User: The target is a phage gp6-like head-tail connector protein from Rhodobacterales, and the binder is a 63-residue minibinder.

Target: MTRIPLEELKRHCQAEGFEDDDALLAGLGEVAERFVADYTRRDLDAAFPEGWPAPCAMAARLLVAHWYRSREAVAEGASAEVPLGVRDLLAPYRDLG

Starting design: SDEDEEEAQEIIRMLRAIIRALEEVIKYKEEEGDPANAAGIIALKWLLRMMRRLLRKYEAAQQ

Predicted starting complex, target first:
Amino acid sequence: MTRIPLEELKRHCQAEGFEDDDALLAGLGEVAERFVADYTRRDLDAAFPEGWPAPCAMAARLLVAHWYRSREAVAEGASAEVPLGVRDLLAPYRDLG
Amino acid sequence: SDEDEEEAQEIIRMLRAIIRALEEVIKYKEEEGDPANAAGIIALKWLLRMMRRLLRKYEAAQQ
């Protein structure tokens, strides 16, 4: 379940007013949220019941937007690499032990 | 350099976490069986293949 509203994902992906990709964007949001929790090694919903810290939410939004645009990018050259800013946003929230 | 190796290891950790997340979401949506998700599942599987390819590239460079 994504904590990021679909309308926010659509704004970040420039998909406002376009419904054909709603299920994909929601799925990407679910993937991004699971990644952030896994990478930080935290149950962020339990740790932050009032809402995720802004950097964690931003990291998820960046991933969704990046993956969504990569799907629509010029075919052969499209890259699905992790944006470097995601690592920096999440670094303070990692539980390393 | 040590900094390059640490950066590559961090990218590998991030790719592994992304792959786990993709596998879990795809499995959940396939078990749910909602036909509205069919195209989304195909796109998520494409992304999973790309992430696995990137992981192998980084792992090979660490050999």

How does the binder sit?

Model: Its first helix lays Met14, Ala17, Ile18, Ala21 and Val25 across a hydrophobic patch around target Val31, Phe35 and Tyr39, flanked by salt bridges. Its second helix reaches target Leu24, Trp67 and the loop around Ala80. All structures and binding effects here are predictions, with no binder made or tested.

User: The first round is G40T. Binder Gly40 only grazes target Leu24.

Model: Computed binding goes up, making this the working design. Threonine rests against target Ala23 and Leu24 and hydrogen-bonds to the latter's backbone, probably anchoring the second helix.

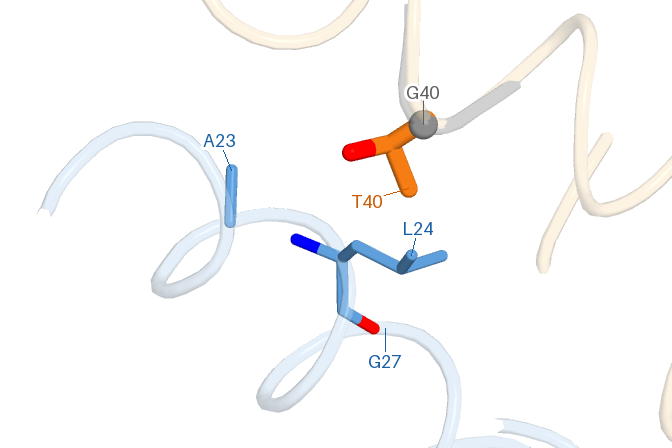
G40T near target Ala23 and Leu24, with the old residue gray, the new orange and the target's blue. Throughout, dashed lines are the polar contacts of just the one model drawn; the text goes by what most predictions agree on, which may be fewer bonds.

User: What about M14L with A21S? Met14 touches target Phe35, Tyr39, Val82 and Arg87; binder Ala21 meets target Val31, Arg34 and Phe35.

Model: Predicted affinity is much lower. Leucine loses target Val82 and Arg87, while serine gives up Val31 and bonds to Phe35's backbone. Shorter reach or a hydroxyl in a greasy spot could be responsible.

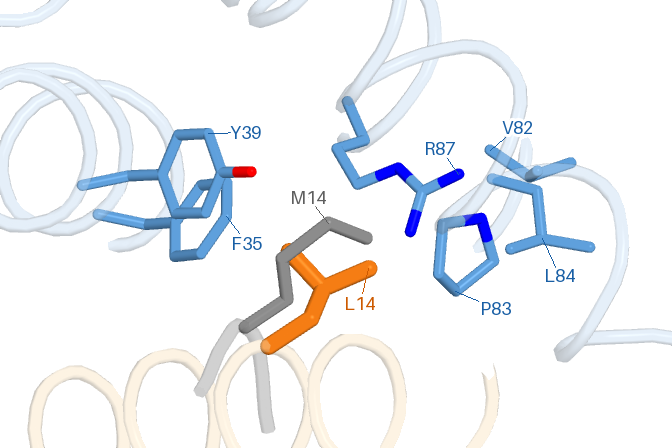
M14L beside target Phe35, Tyr39, Val82 and Arg87.

User: And E10A with A21I? Besides that alanine, this replaces a glutamate contacting target Tyr39, Arg87 and Arg94.

Model: Computed binding drops sharply, with no reliable placement of the binder. Isoleucine may be too bulky, though losing the glutamate could also matter.

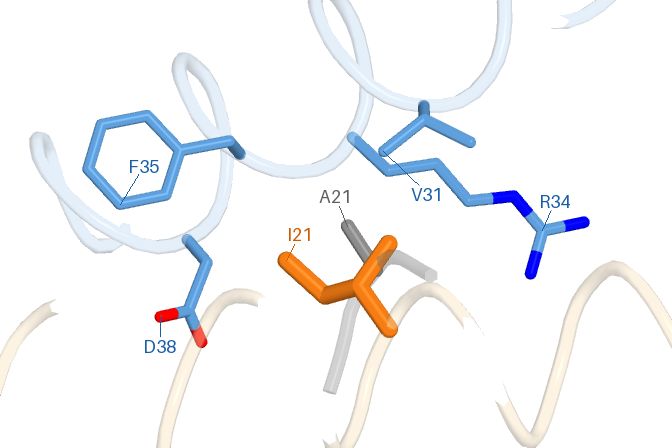
A21I among target Val31, Arg34 and Phe35.

User: V25F? The valine lies against target Glu30 and Val31.

Model: This is predicted to bind far more weakly. No dependable pose emerges, suggesting the ring cannot fit between the helices.

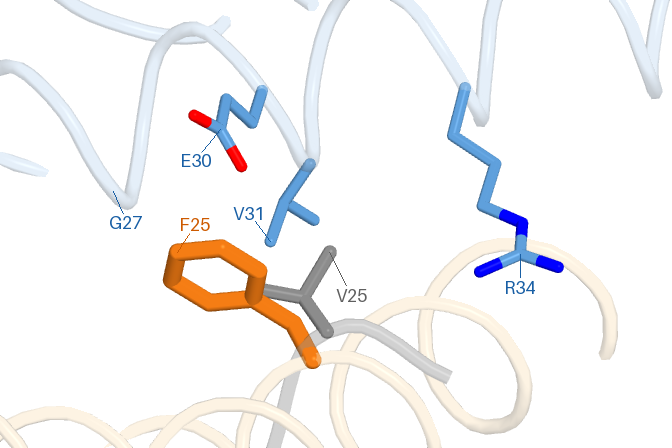
V25F near target Glu30 and Val31.

User: E7Q, M14W and T40V? Binder Glu7 pairs with target Arg87, the methionine covers the hydrophobic patch, and the threonine holds target Leu24.

Model: The combination is computed to be very unfavorable. Tryptophan adds target Val86, but glutamine loses the salt bridge and valine keeps only target Ala23. Lost polar bonds may outweigh the extra surface.

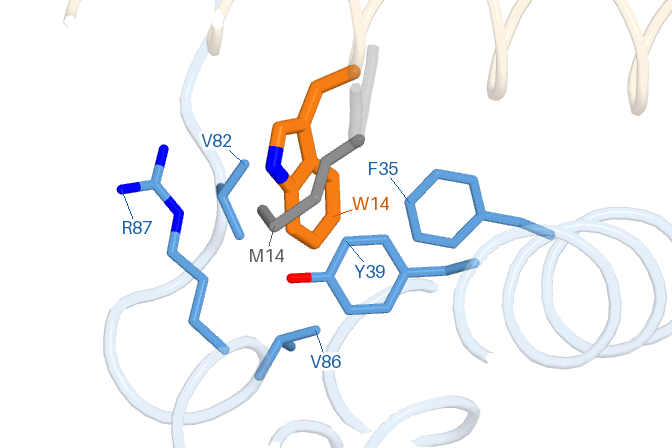
M14W beside target Phe35, Tyr39 and Val86.

User: L15I, W46R and M50S? The leucine brushes target Val82, the tryptophan contacts target Arg71 and Val74, and the methionine skims Val74.

Model: Predicted affinity is higher, and all three join the working design. Isoleucine changes little, arginine meets target Ala75, and serine hydrogen-bonds to the backbone of target Ala78 and Ala80. A small hydroxyl plausibly suits that loop, but its contribution isn't isolated.

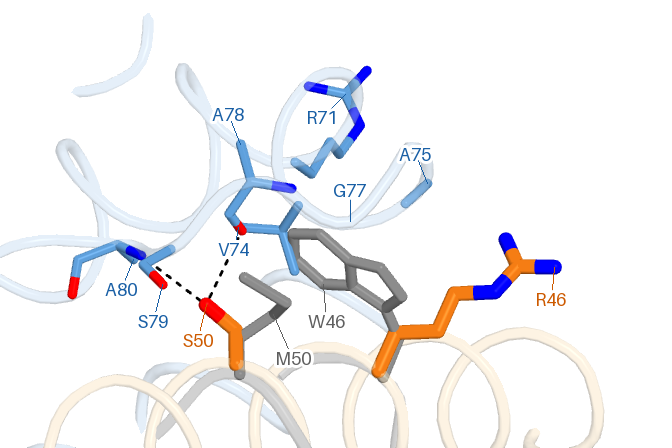
W46R and M50S near target Val74, Ala75, Ala78 and Ala80.

User: R20D with L44F? The arginine forms a salt bridge with target Asp38; the leucine hardly reaches target Leu28 and Val31.

Model: Computed binding goes down. Phenylalanine contacts target Leu24, Gly27, Leu28 and Val31, but the bridge disappears. Placing an acid near target Asp38 may cost more than the ring returns.

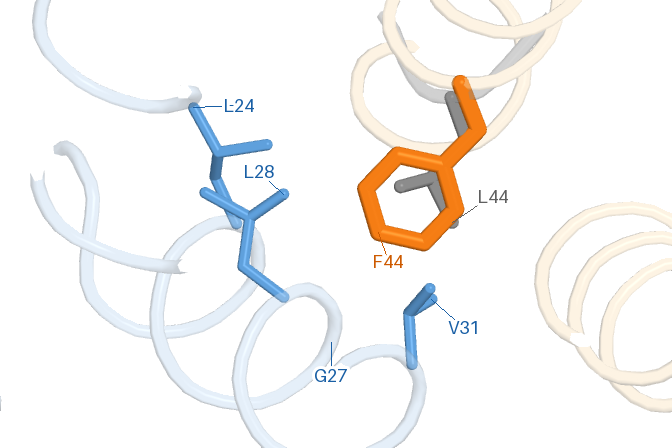
L44F among target Leu24, Gly27, Leu28 and Val31.

User: I15F, T40L and M51L? Binder Ile15 skims target Val82, the threonine bonds to target Leu24, and binder Met51 grazes target Ala80 and Val82.

Model: The variant is predicted to bind more weakly. Phenylalanine reaches target Pro83, binder Leu40 meets target Leu24 and Gly27, and binder Leu51 has no steady partner. The pose shifts, and losing both the backbone bond and the bridge to target Asp38 probably hurts.

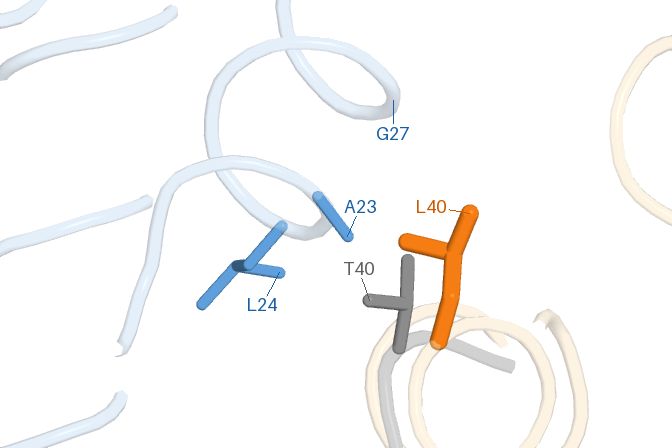
T40L near target Ala23, Leu24 and Gly27.

User: E10A, I18L and E24S? Binder Glu10 and Glu24 pair with target Arg94 and Arg34 respectively, and the isoleucine touches target Phe35 and Trp67.

Model: Predicted affinity is lower. Leucine keeps both aromatic partners, but those salt bridges and a hydrogen bond to target Tyr39 vanish, a plausible cause.

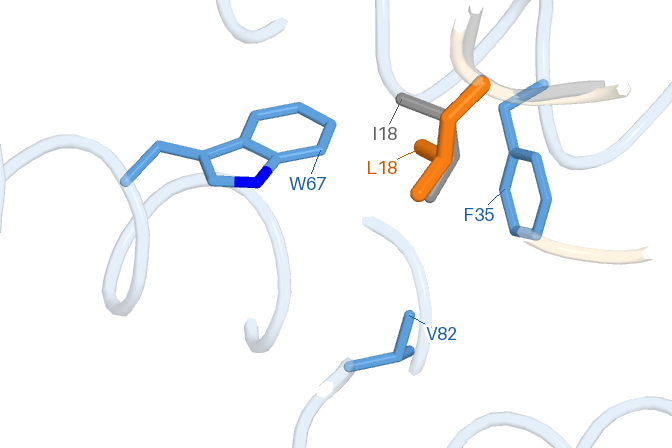
I18L beside target Phe35 and Trp67.

User: A21Q, E24W and V25Q? These positions face the target helix from Glu30 to Phe35.

Model: Computed binding falls steeply, and the binder's position becomes uncertain. Larger side chains, including polar glutamines, probably disrupt a close hydrophobic fit.

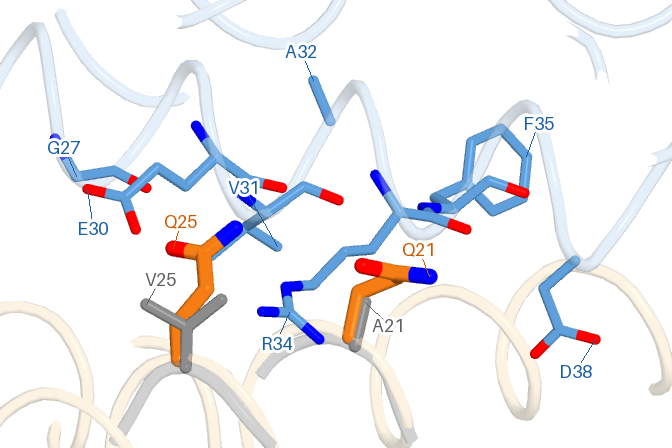
A21Q and V25Q, overlaid on the earlier pose, near target Val31, Arg34 and Phe35.

User: L47A? The leucine leans on target Trp67.

Model: That is computed to be unfavorable. Alanine makes no lasting contact, apparently being too short to reach the ring.

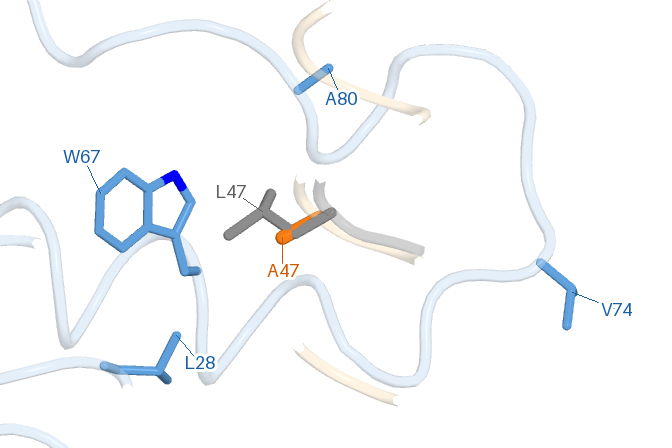
L47A near target Trp67.

User: K29H with S50Y? The lysine pairs with target Glu30, and the serine bonds to the target loop.

Model: Predicted affinity goes down. Histidine replaces the salt bridge with a hydrogen bond. Tyrosine contacts target Val74, Ser79 and Ala80, keeping the bond to Ala80 but not Ala78. Either exchange could explain the decline.

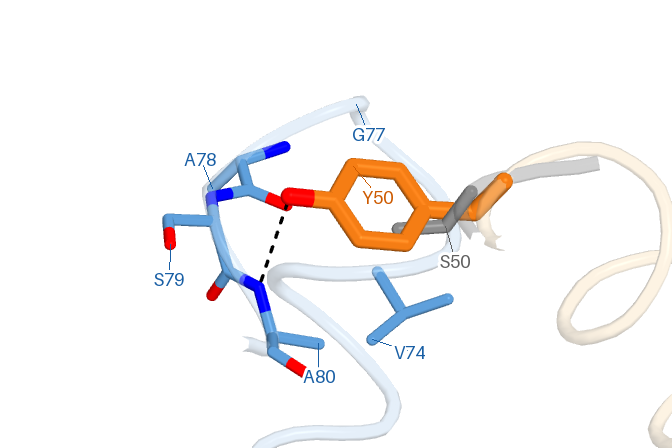
S50Y beside target Val74, Ser79 and Ala80.

User: What about just I18L and E24S, at the contacts with target Phe35, Trp67 and Arg34?

Model: The pair is predicted to bind more weakly. Leucine adds target Val82, and serine hydrogen-bonds to target Arg34. Even with binder Glu10 retained, the lost charge pair or altered branching seems costly.

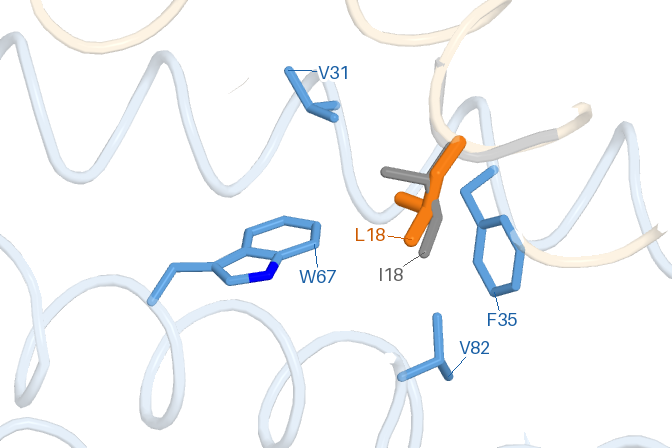
I18L among target Phe35, Trp67 and Val82.

User: R13L with A43Q? The arginine lightly touches target Tyr39 and Arg94, and the alanine grazes target Leu24.

Model: This is predicted to bind more tightly, so both mutations enter the working design. Glutamine settles against target Leu24. Leucine makes little contact but removes a positive charge near target Arg94, while binder Glu10 leaves target Tyr39 and pairs with target Arg87. Reduced repulsion and added packing may both help.

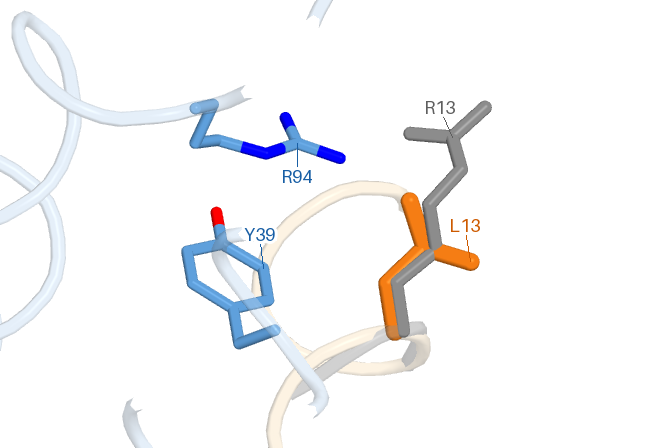
R13L near target Tyr39 and Arg94.

User: S50W? The serine holds the backbone of target Ala78 and Ala80.

Model: Computed binding decreases. Tryptophan touches target Ser70, Val74, Ser79 and Ala80 but makes neither hydrogen bond, suggesting this loop rewards bonding over bulk.

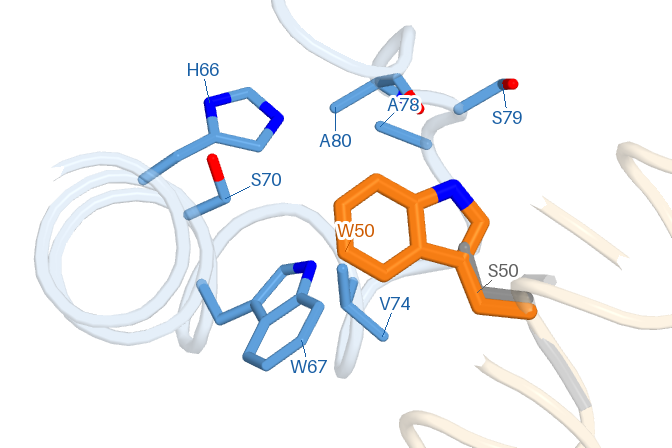
S50W beside target Ser70, Val74, Ser79 and Ala80.

User: E7L, I18H and Q43V? The glutamate skims target Leu84 and Arg87, the isoleucine meets target Phe35 and Trp67, and the glutamine touches target Leu24.

Model: Together they are computed to be unfavorable. Leucine stays peripheral, valine retains target Leu24, and histidine adds target Val82. Its polar ring may suit the pocket poorly, and bonds to target Glu81 also disappear.

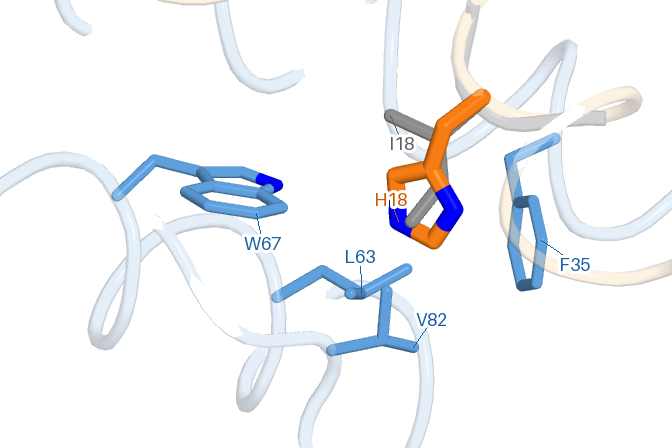
I18H among target Phe35, Trp67 and Val82.

User: V25A with L44Y? The valine contacts target Glu30, Val31 and Arg34; the leucine brushes target Leu28 and Val31.

Model: Predicted affinity is far lower. Without a trustworthy pose, lost valine packing and tyrosine crowding remain guesses.

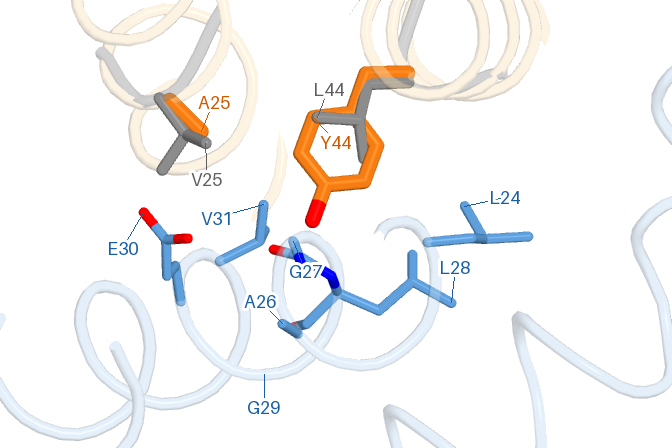
V25A and L44Y, overlaid on the earlier pose, near target Leu28, Glu30 and Val31.

User: I18T alone, where isoleucine spans target Phe35 and Trp67?

Model: Computed binding goes down. Threonine keeps only target Trp67, probably being too small and polar to serve both rings.

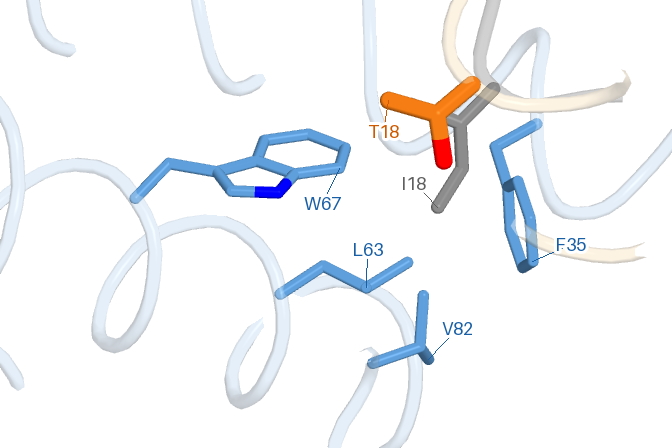
I18T beside target Phe35 and Trp67.

User: N37L? The asparagine just reaches target Ala23.

Model: Predicted affinity is essentially unchanged, and the working design keeps asparagine. Leucine makes the same glancing contact, consistent with a peripheral position.

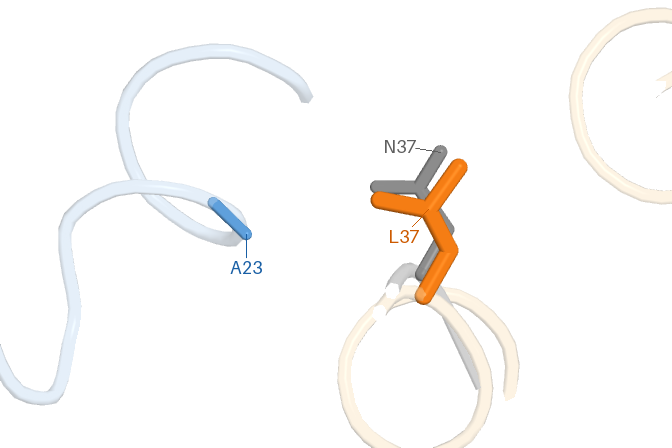
N37L near target Ala23.

User: Which design is best overall?

Model: The one carrying G40T, L15I, W46R, M50S, R13L and A43Q. It is predicted to bind far more tightly than the start, with a confidently modelled interface.

Its sequence: SDEDEEEAQEIILMIRAIIRALEEVIKYKEEEGDPANAATIIQLKRLLRSMRRLLRKYEAAQQ

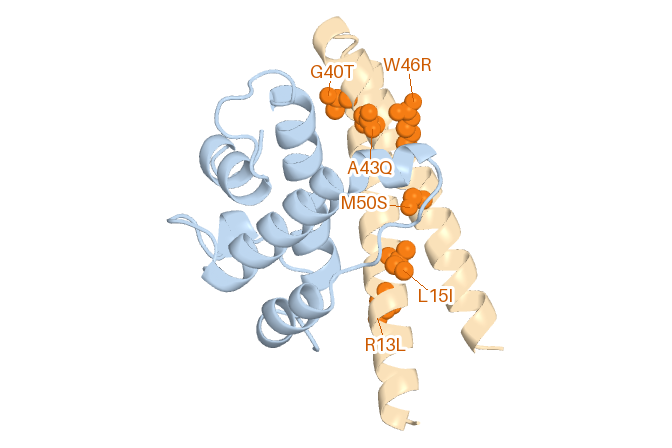
The final complex, with the target pale blue, the binder pale orange and mutated side chains as orange spheres.

User: What does this target want from a binder?

Model: The predictions favor a closely fitted hydrophobic core: binder Met14, Ile18 and Leu47 against target Phe35, Tyr39 and Trp67, with compact binder Ala21 and Val25 beside target Val31. Around it they favor complementary charges, with binder Glu10, Arg20, Glu24 and Lys29 facing target Arg87, Asp38, Arg34 and Glu30, and perhaps a neutral residue at binder position 13, although that evidence comes from combined mutations. Small hydroxyl side chains at binder positions 40 and 50 suit the target's accessible backbone.

On the binder, the predictions argue against bulk at 21, 25 and 50, polarity at 18, shortening Leu47, and trading hydrogen bonds or salt bridges for more hydrophobic surface.